Biochemist: The target is isopentenyl-diphosphate Delta-isomerase from Brevibacterium linens, and the design is a 94-residue minibinder.

Target sequence: MEMVVLVDHAGDPIGVQSKADVHGQSTPRHLAFSCHVVDEQGRLLVTRRALKKRTWPGVWTNSFCGHPAPGETLEDAVSRRAEFELGLSIDHITCAIPNFSYVARDASGIEENEHCPVFIARAVSSLTPNPAEVAEAQWTSSSELKSAIDAAPWAFSPWLVEHFTELQPLIAEHIVEAEDDD

Starting binder: GKYYKEDATFEEAIEAIEELIKKLEEGEELEGYVKFSGPDPKKDDEYIEVNFRQRNGKYFLELEGGEFSFDGQLTKEEVIEKLKEFLEEVKKLQ

The two are predicted to dock like this:
């Protein structure tokens, strides 16, 4: 049985719960991640969540999100979900915002309550989106995404809207650091 | 290859999972997706989802049905075993 990691308000593990049972009308805080993928040209990958997703179906958001299994590192979970959701190999997986947390409720009434570190990673393959997870994918510039979020925040996932202003300058730093490591 | 069965009934989902297992045992390289959603998908017996991806020798499986949930990277043999375990559990819901 697959479990998710429950956390306190500081993000420290306090237990586990069945992944099937964790999301509902009052969701206990659990460990997740969000990831922004950059390409060689410094563009960001944005995705539209598949229409069959249980939360925020059809909503535009960062490249992908997920939950680590108990005992799985966040980096391993990020790499695993990149392959699963996008058919994408990544490197330079960096935790850019380690202390991001949010609570939000989607239109169906399901609550998310996550300690959700935000990662940046570099794409090192083409992508083959999994249609069960991703309806659409688009490469865009960081500045165009920021402008779109500012102009129409309701068109994007609430966690993207909440974290992107802090994330944006870190994308530029990541691109420079990844090139230097090559 | 792709093995997709969306908008299945419960019985069709069971049959699709059995066929997916058979294809994997025969050595097929494929993605698999099987979904059943009844009128109240919050009920244990009204939701089945299997989402399987094989890529570059790696195998990725996401399962949801009844109280069974799984999300992880596995070997091929472990995927087949996990699908069989899942199938046995969801069959009990009928």
């Amino acid at each position: 049985m697959e479990m998710v990691v429950l956390v306190d308000h500081a993000g420290d593990p306090i237990g586990v719960q069945s992944k099937a049972d964790v999301h509902g009308q009052s969701t206990p805080r659990h460990l997740a991640f969000s990831c922004h993928v950059v390409d060689e040209q410094g563009r960001l990958l944005v995705t539209r969540r598949a229409l069959k997703k249980r939360t925020w179906p059809g909503v535009w958001t960062n490249s992908f999100c997920g939950h680590p299994a108990p005992g799985e590192t966040l980096e391993d979970a990020v790499s695993r979900r990149a392959e699963f959701e996008l058919g994408l190999s990544i490197d330079h997986i960096t935790c850019a915002i380690p202390n991001f947390s949010y609570v939000a409720r989607d239109a169906s009434g399901i609550e998310e309550n996550e300690h959700c570190p935000v990662f940046i990673a570099r794409a090192v393959s083409s992508l083959t989106p999994n249609p069960a997870e991703v309806a659409e994918a688009q490469w865009t510039s960081s500045s165009e995404l920021k402008s779109a979020i500012d102009a129409a925040p309701w068109a994007f996932s609430p966690w993207l809207v909440e974290h992107f202003t802090e994330l944006q300058p870190l994308i530029a730093e990541h691109i420079v650091e990844a090139e230097d490591d090559d | 290859g792709k093995y997709y069965k969306e908008d299945a009934t419960f019985e069709e989902a069971i049959e699709a999972i059995e066929e997916l297992i058979k294809k994997l045992e025969e050595g097929e390289e494929l993605e698999g997706y099987v979904k059943f959603s009844g009128p109240d998908p919050k009920k244990d017996d009204e939701y089945i989802e299997v989402n399987f991806r094989q890529r570059n020798g790696k195998y990725f499986l996401e399962l949801e049905g009844g109280e069974f949930s799984f999300d992880g990277q596995l070997t091929k043999e472990e995927v087949i075993e996990k699908l069989k375990e899942f199938l046995e559990e969801v069959k009990k819901l009928q």

What is the site like?

Structural biologist: The binder's sheet meets a target helix carrying R80, R81, E83 and F84, along with loops around K52 and T128 to E133. Every structure and binding outcome here is a computed prediction, not a measurement.

Biochemist: Trial 1 makes R55K and F70R in the binder. What happens?

Structural biologist: It underperforms badly in silico, with no reliable pose. Binder R55 had formed a salt bridge with target E83 and hydrogen bonds to S89, S125 and the G87 backbone. Lysine may not sustain that network, but F70R, at a position barely contacting the target, could instead disturb the fold.

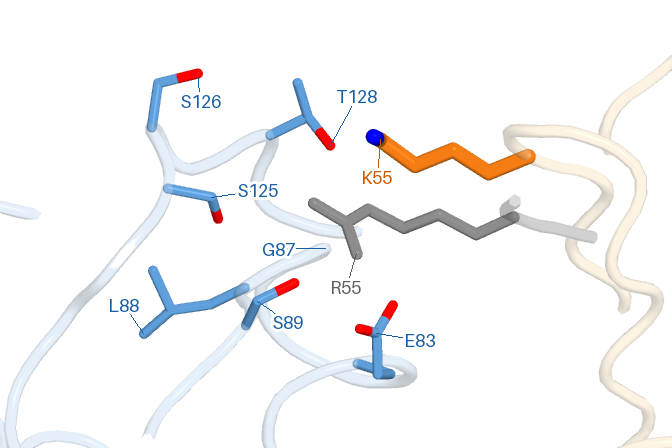
R55K near target E83, G87 and S89, with the old side chain gray, the new orange and target residues blue. Here and below, any dashes link polar atoms that lie close in one sampled model; a bond that most other predictions lack is treated as absent in the text.

Biochemist: What about D71N with G72E?

Structural biologist: This also greatly underperforms the start and cannot be placed confidently. Binder D71, on strand 5, paired with target R80 and R81, while G72 only grazed R80. Losing those salt bridges is a plausible cause, though neither mutation is isolated.

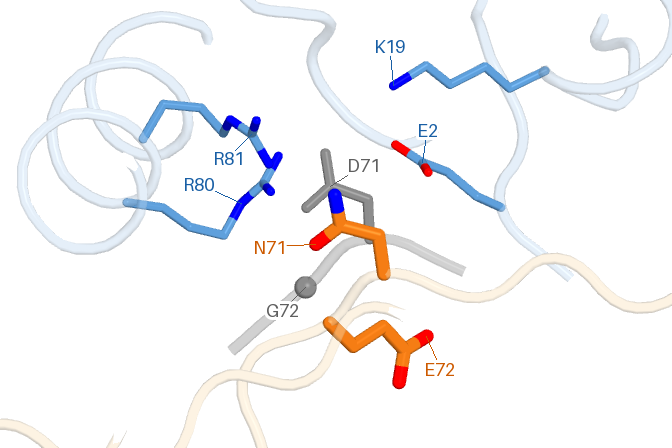
D71N and G72E near target R80 and R81.

Biochemist: And E6D with R55F?

Structural biologist: The pair outperforms the start in silico and becomes the running best. Binder F55 trades arginine's polar network for packing against target E83, G87 and L88, and binder K58 now leans on E83. The shorter D6 loses a salt bridge to target K52. The ring may suit that surface, but credit belongs to the pair.

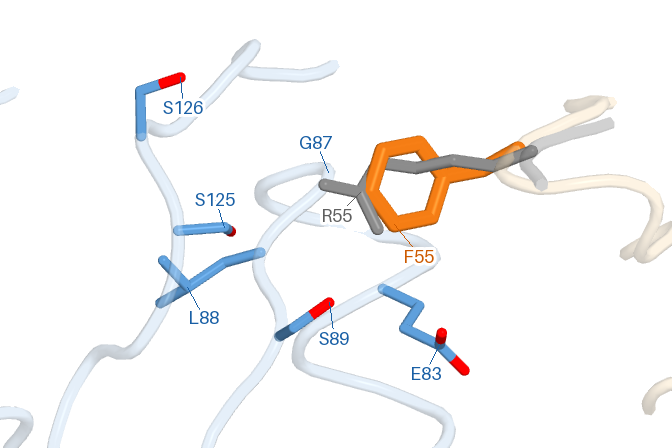
R55F near target E83, G87 and L88.

Biochemist: Trial 4 adds G32L and K35V. How does it fare?

Structural biologist: It outperforms the running best by a wide computed margin, so both strand 2 mutations stay. Binder L32 rests against target N130 and P131, where glycine made no lasting contact. V35 gives up a hydrogen bond to the target K52 backbone, while binder V34 and F36 replace Y33 against target A132. Broader nonpolar packing probably helps.

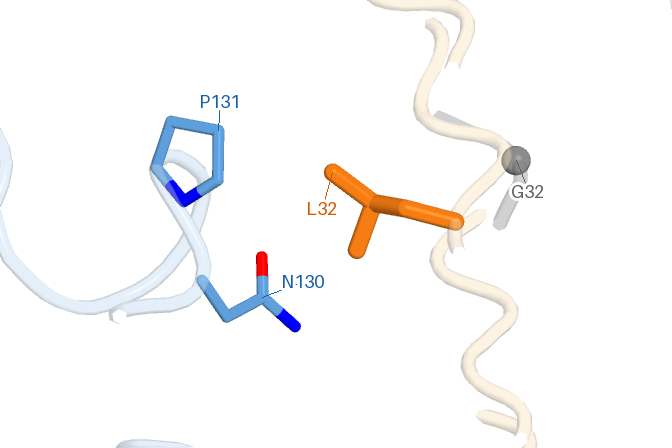
G32L near target N130 and P131, with the old binder overlaid on the new pose.

Biochemist: What do R53H and E62Y do?

Structural biologist: They underperform severely in silico, leaving no trustworthy pose. Binder R53 hydrogen-bonded to the backbones of target F84 and T128, and both replaced residues packed against F84. Histidine probably lacks the reach, and tyrosine might crowd the site.

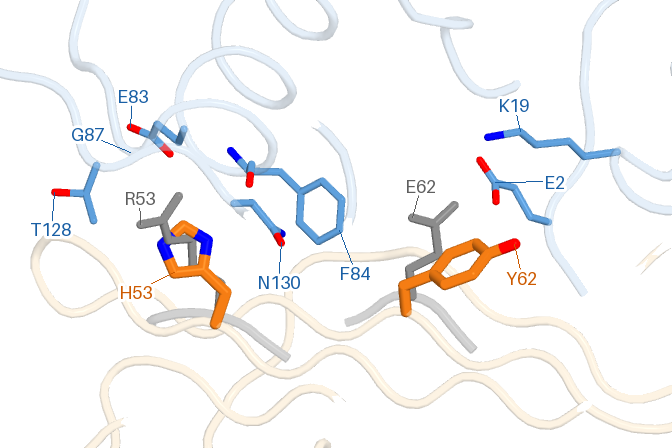
R53H and E62Y near target F84, T128 and N130.

Biochemist: How about L32M with F60P?

Structural biologist: That design underperforms heavily. Binder M32 keeps target P131 but loses N130, and P60 keeps F84 but loses R80 and E83. Proline lacks a backbone amide hydrogen, so it may also distort strand 4.

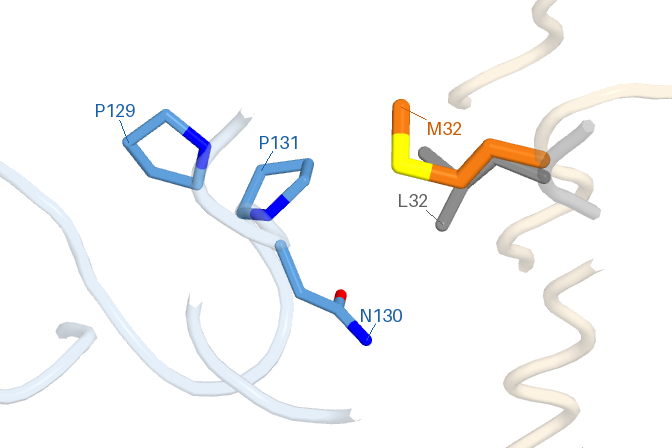
L32M near target P129, N130 and P131.

Biochemist: And N51S with E62D?

Structural biologist: In silico, they underperform the running best. Binder S51 still hydrogen-bonds to target N130 but no longer packs against F84. D62 retains both its F84 contact and a like charge near target E133. Shortening seems to cost packing while leaving repulsion behind.

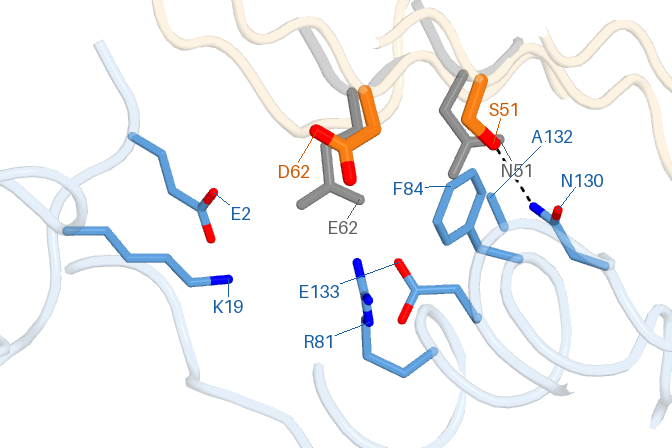
E62D and N51S near target F84, N130 and E133.

Biochemist: Trial 8 combines L32T and N51T. What is the result?

Structural biologist: It underperforms by a large margin. Binder T32 only brushes target N130 and P131, while T51 packs against F84 and A132 but drops the N130 hydrogen bond. Both mutations plausibly loosen the hold on that target loop.

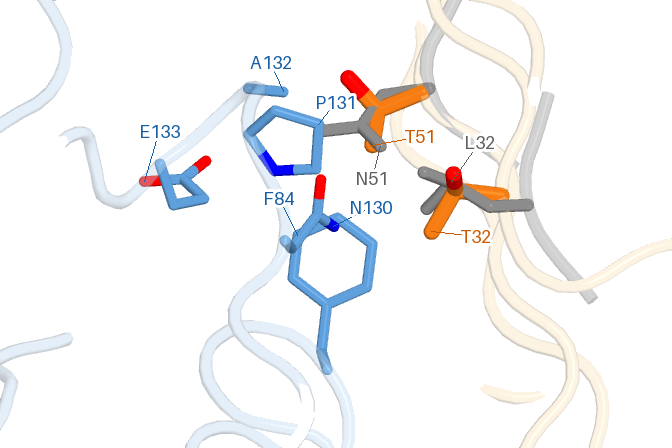
N51T and L32T near target F84, N130, P131 and A132.

Biochemist: What about N51I with E62Q?

Structural biologist: This pair underperforms in silico too. Binder Q62 swaps repulsion for hydrogen bonds to target R81 and E133, which looks helpful. However, I51, though packed against target F84 and A132, loses the bond to N130, and that may outweigh the gain.

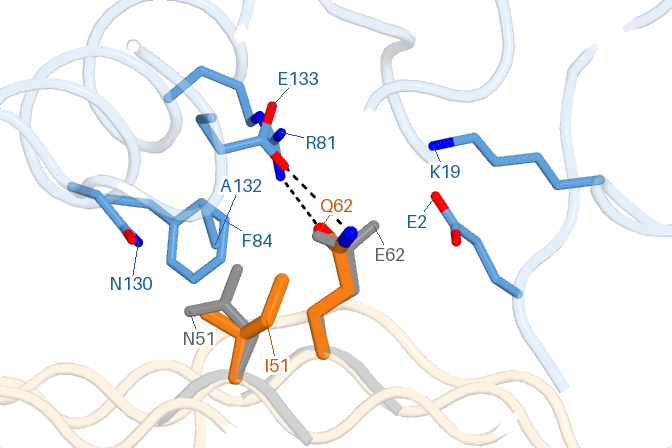
E62Q and N51I near target R81, F84, N130 and E133.

Biochemist: And F36Q with E62L?

Structural biologist: Together they outperform the running best in silico and are carried forward. Binder L62 still touches target F84, without glutamate's charge beside target E2 and E133. Q36 keeps phenylalanine's contacts with target K52 and A132. A few contacts lapse elsewhere, including binder L32 on target N130. Leucine likely suits an aromatic patch bordered by acids, though its effect cannot be separated from that of F36Q.

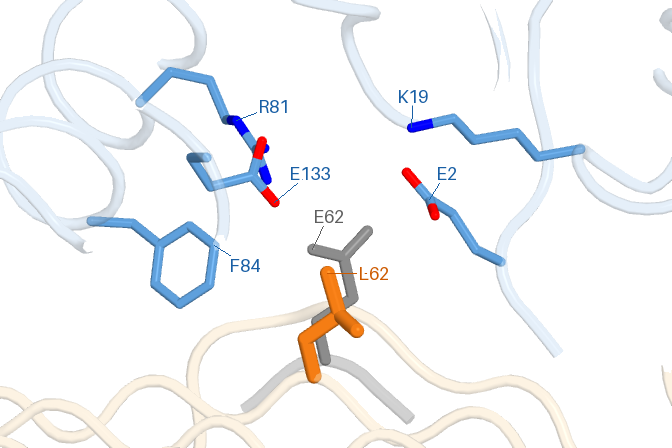
E62L near target E2, F84 and E133.

Biochemist: How do Y47W and E64K compare?

Structural biologist: They come out about level, so the running best stands. Binder W47 packs against target K52, which tyrosine only skimmed, but K64 forfeits the salt bridge to target R54, and binder Q36 loses its contacts. Gains and losses may cancel.

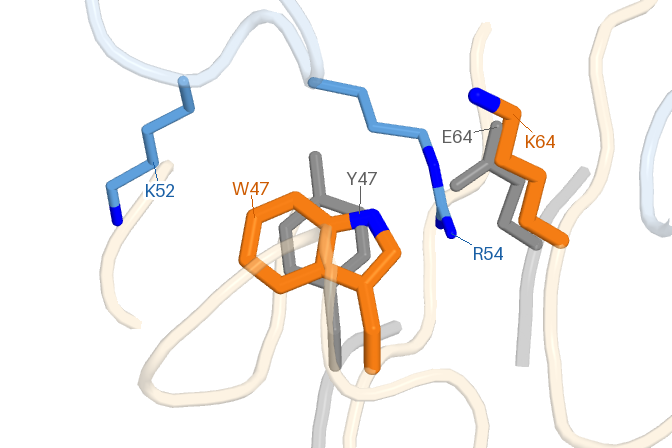
Y47W and E64K near target K52 and R54.

Biochemist: Trial 12 makes D6E and E67N. What follows?

Structural biologist: The prediction is essentially unchanged, and neither is kept. Binder position 6 now bonds to target K52 through a backbone contact that either acid preserves. Loop position 67 has no persistent contact before or after.

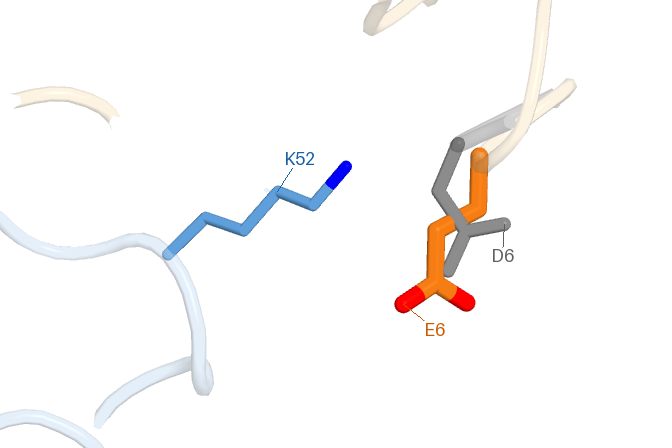
D6E near target K52.

Biochemist: What about D6A with K42R?

Structural biologist: They roughly tie with the running best, which stays. Even A6 preserves the backbone bond to target K52. Binder R42 still packs against target R54 and I110, exchanging a hydrogen bond to the R54 backbone for one to S108. A new salt bridge from binder D7 to K52 brings no evident benefit.

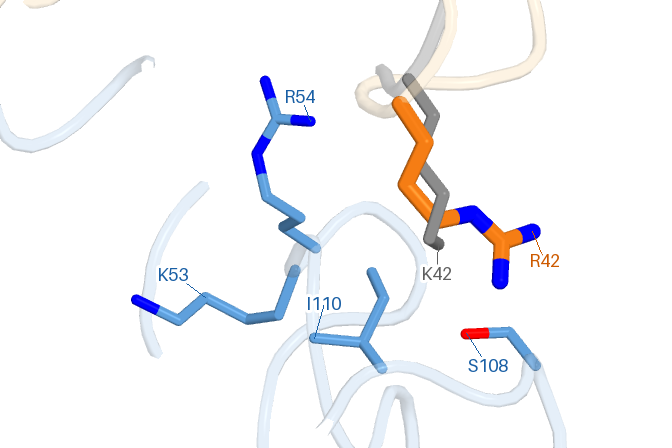
K42R near target R54, S108 and I110.

Biochemist: And P41I with F60G?

Structural biologist: Performance in silico is similar, and the pair is not adopted. Binder I41 loses proline's contacts with target K52 and R54, and G60 gives up most packing on E83 and F84. Binder Q73 gains target R80, but the contacts don't really explain the tolerance. It does suggest that losing the ring alone was not the trouble in the F60P trial.

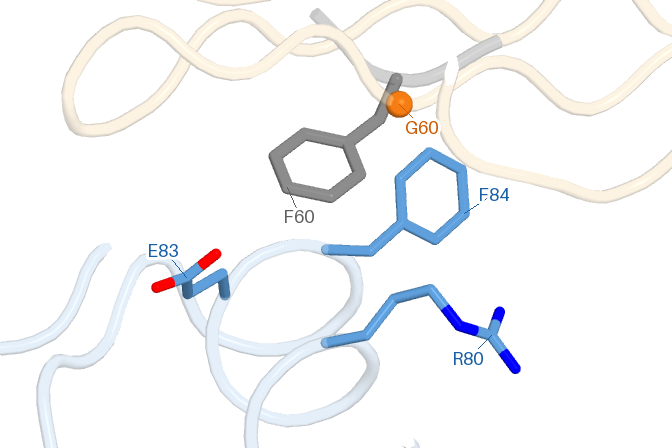
F60G near target R80, E83 and F84.

Biochemist: How do K2Q and P41E fare?

Structural biologist: They about match the running best without replacing it. Binder Q2 scarcely reaches target T128, where lysine packed, and E41 loses the contacts with target K52 and R54. Binder Y47 settles against K52, perhaps compensating.

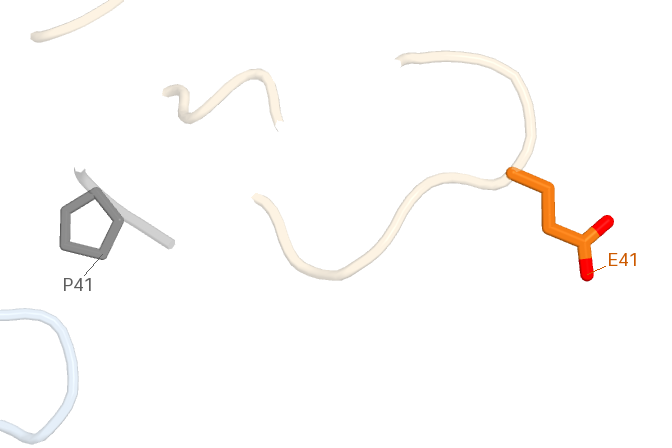
P41E, with the old binder overlaid on the new pose and no target residue close enough to draw.

Biochemist: Which design is best overall?

Structural biologist: The one from trial 10, carrying E6D, G32L, K35V, F36Q, R55F and E62L. It far outperforms the start in silico, with a confidently predicted interface.

Final binder: GKYYKDDATFEEAIEAIEELIKKLEEGEELELYVVQSGPDPKKDDEYIEVNFRQFNGKYFLLLEGGEFSFDGQLTKEEVIEKLKEFLEEVKKLQ

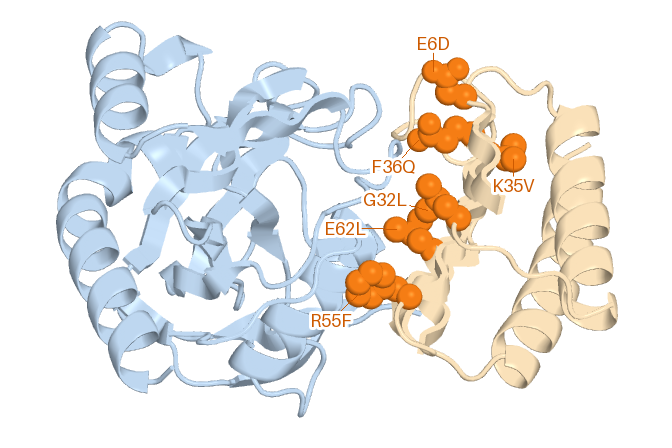
The final complex, with the target pale blue, the binder pale orange and side chains that differ from the start as orange spheres.

Biochemist: So what does this target want from a binder?

Structural biologist: The predictions favor a sheet gathered around target F84, with leucine at binder 62, asparagine at 51 bonding to target N130, and arginine at 53 reaching the target backbone. On the flanks, they favor leucine at binder 32 against target P131 and phenylalanine at 55 against G87 and L88, plus an acid at 71 near target R81.

Because mutations came in pairs, these preferences are inferences. Binder loop positions 6, 41, 42 and 67 appear tolerant. The predictions argue against shortening R53, replacing N51, neutralizing D71, putting a small polar residue at 32, or introducing proline into strand 4.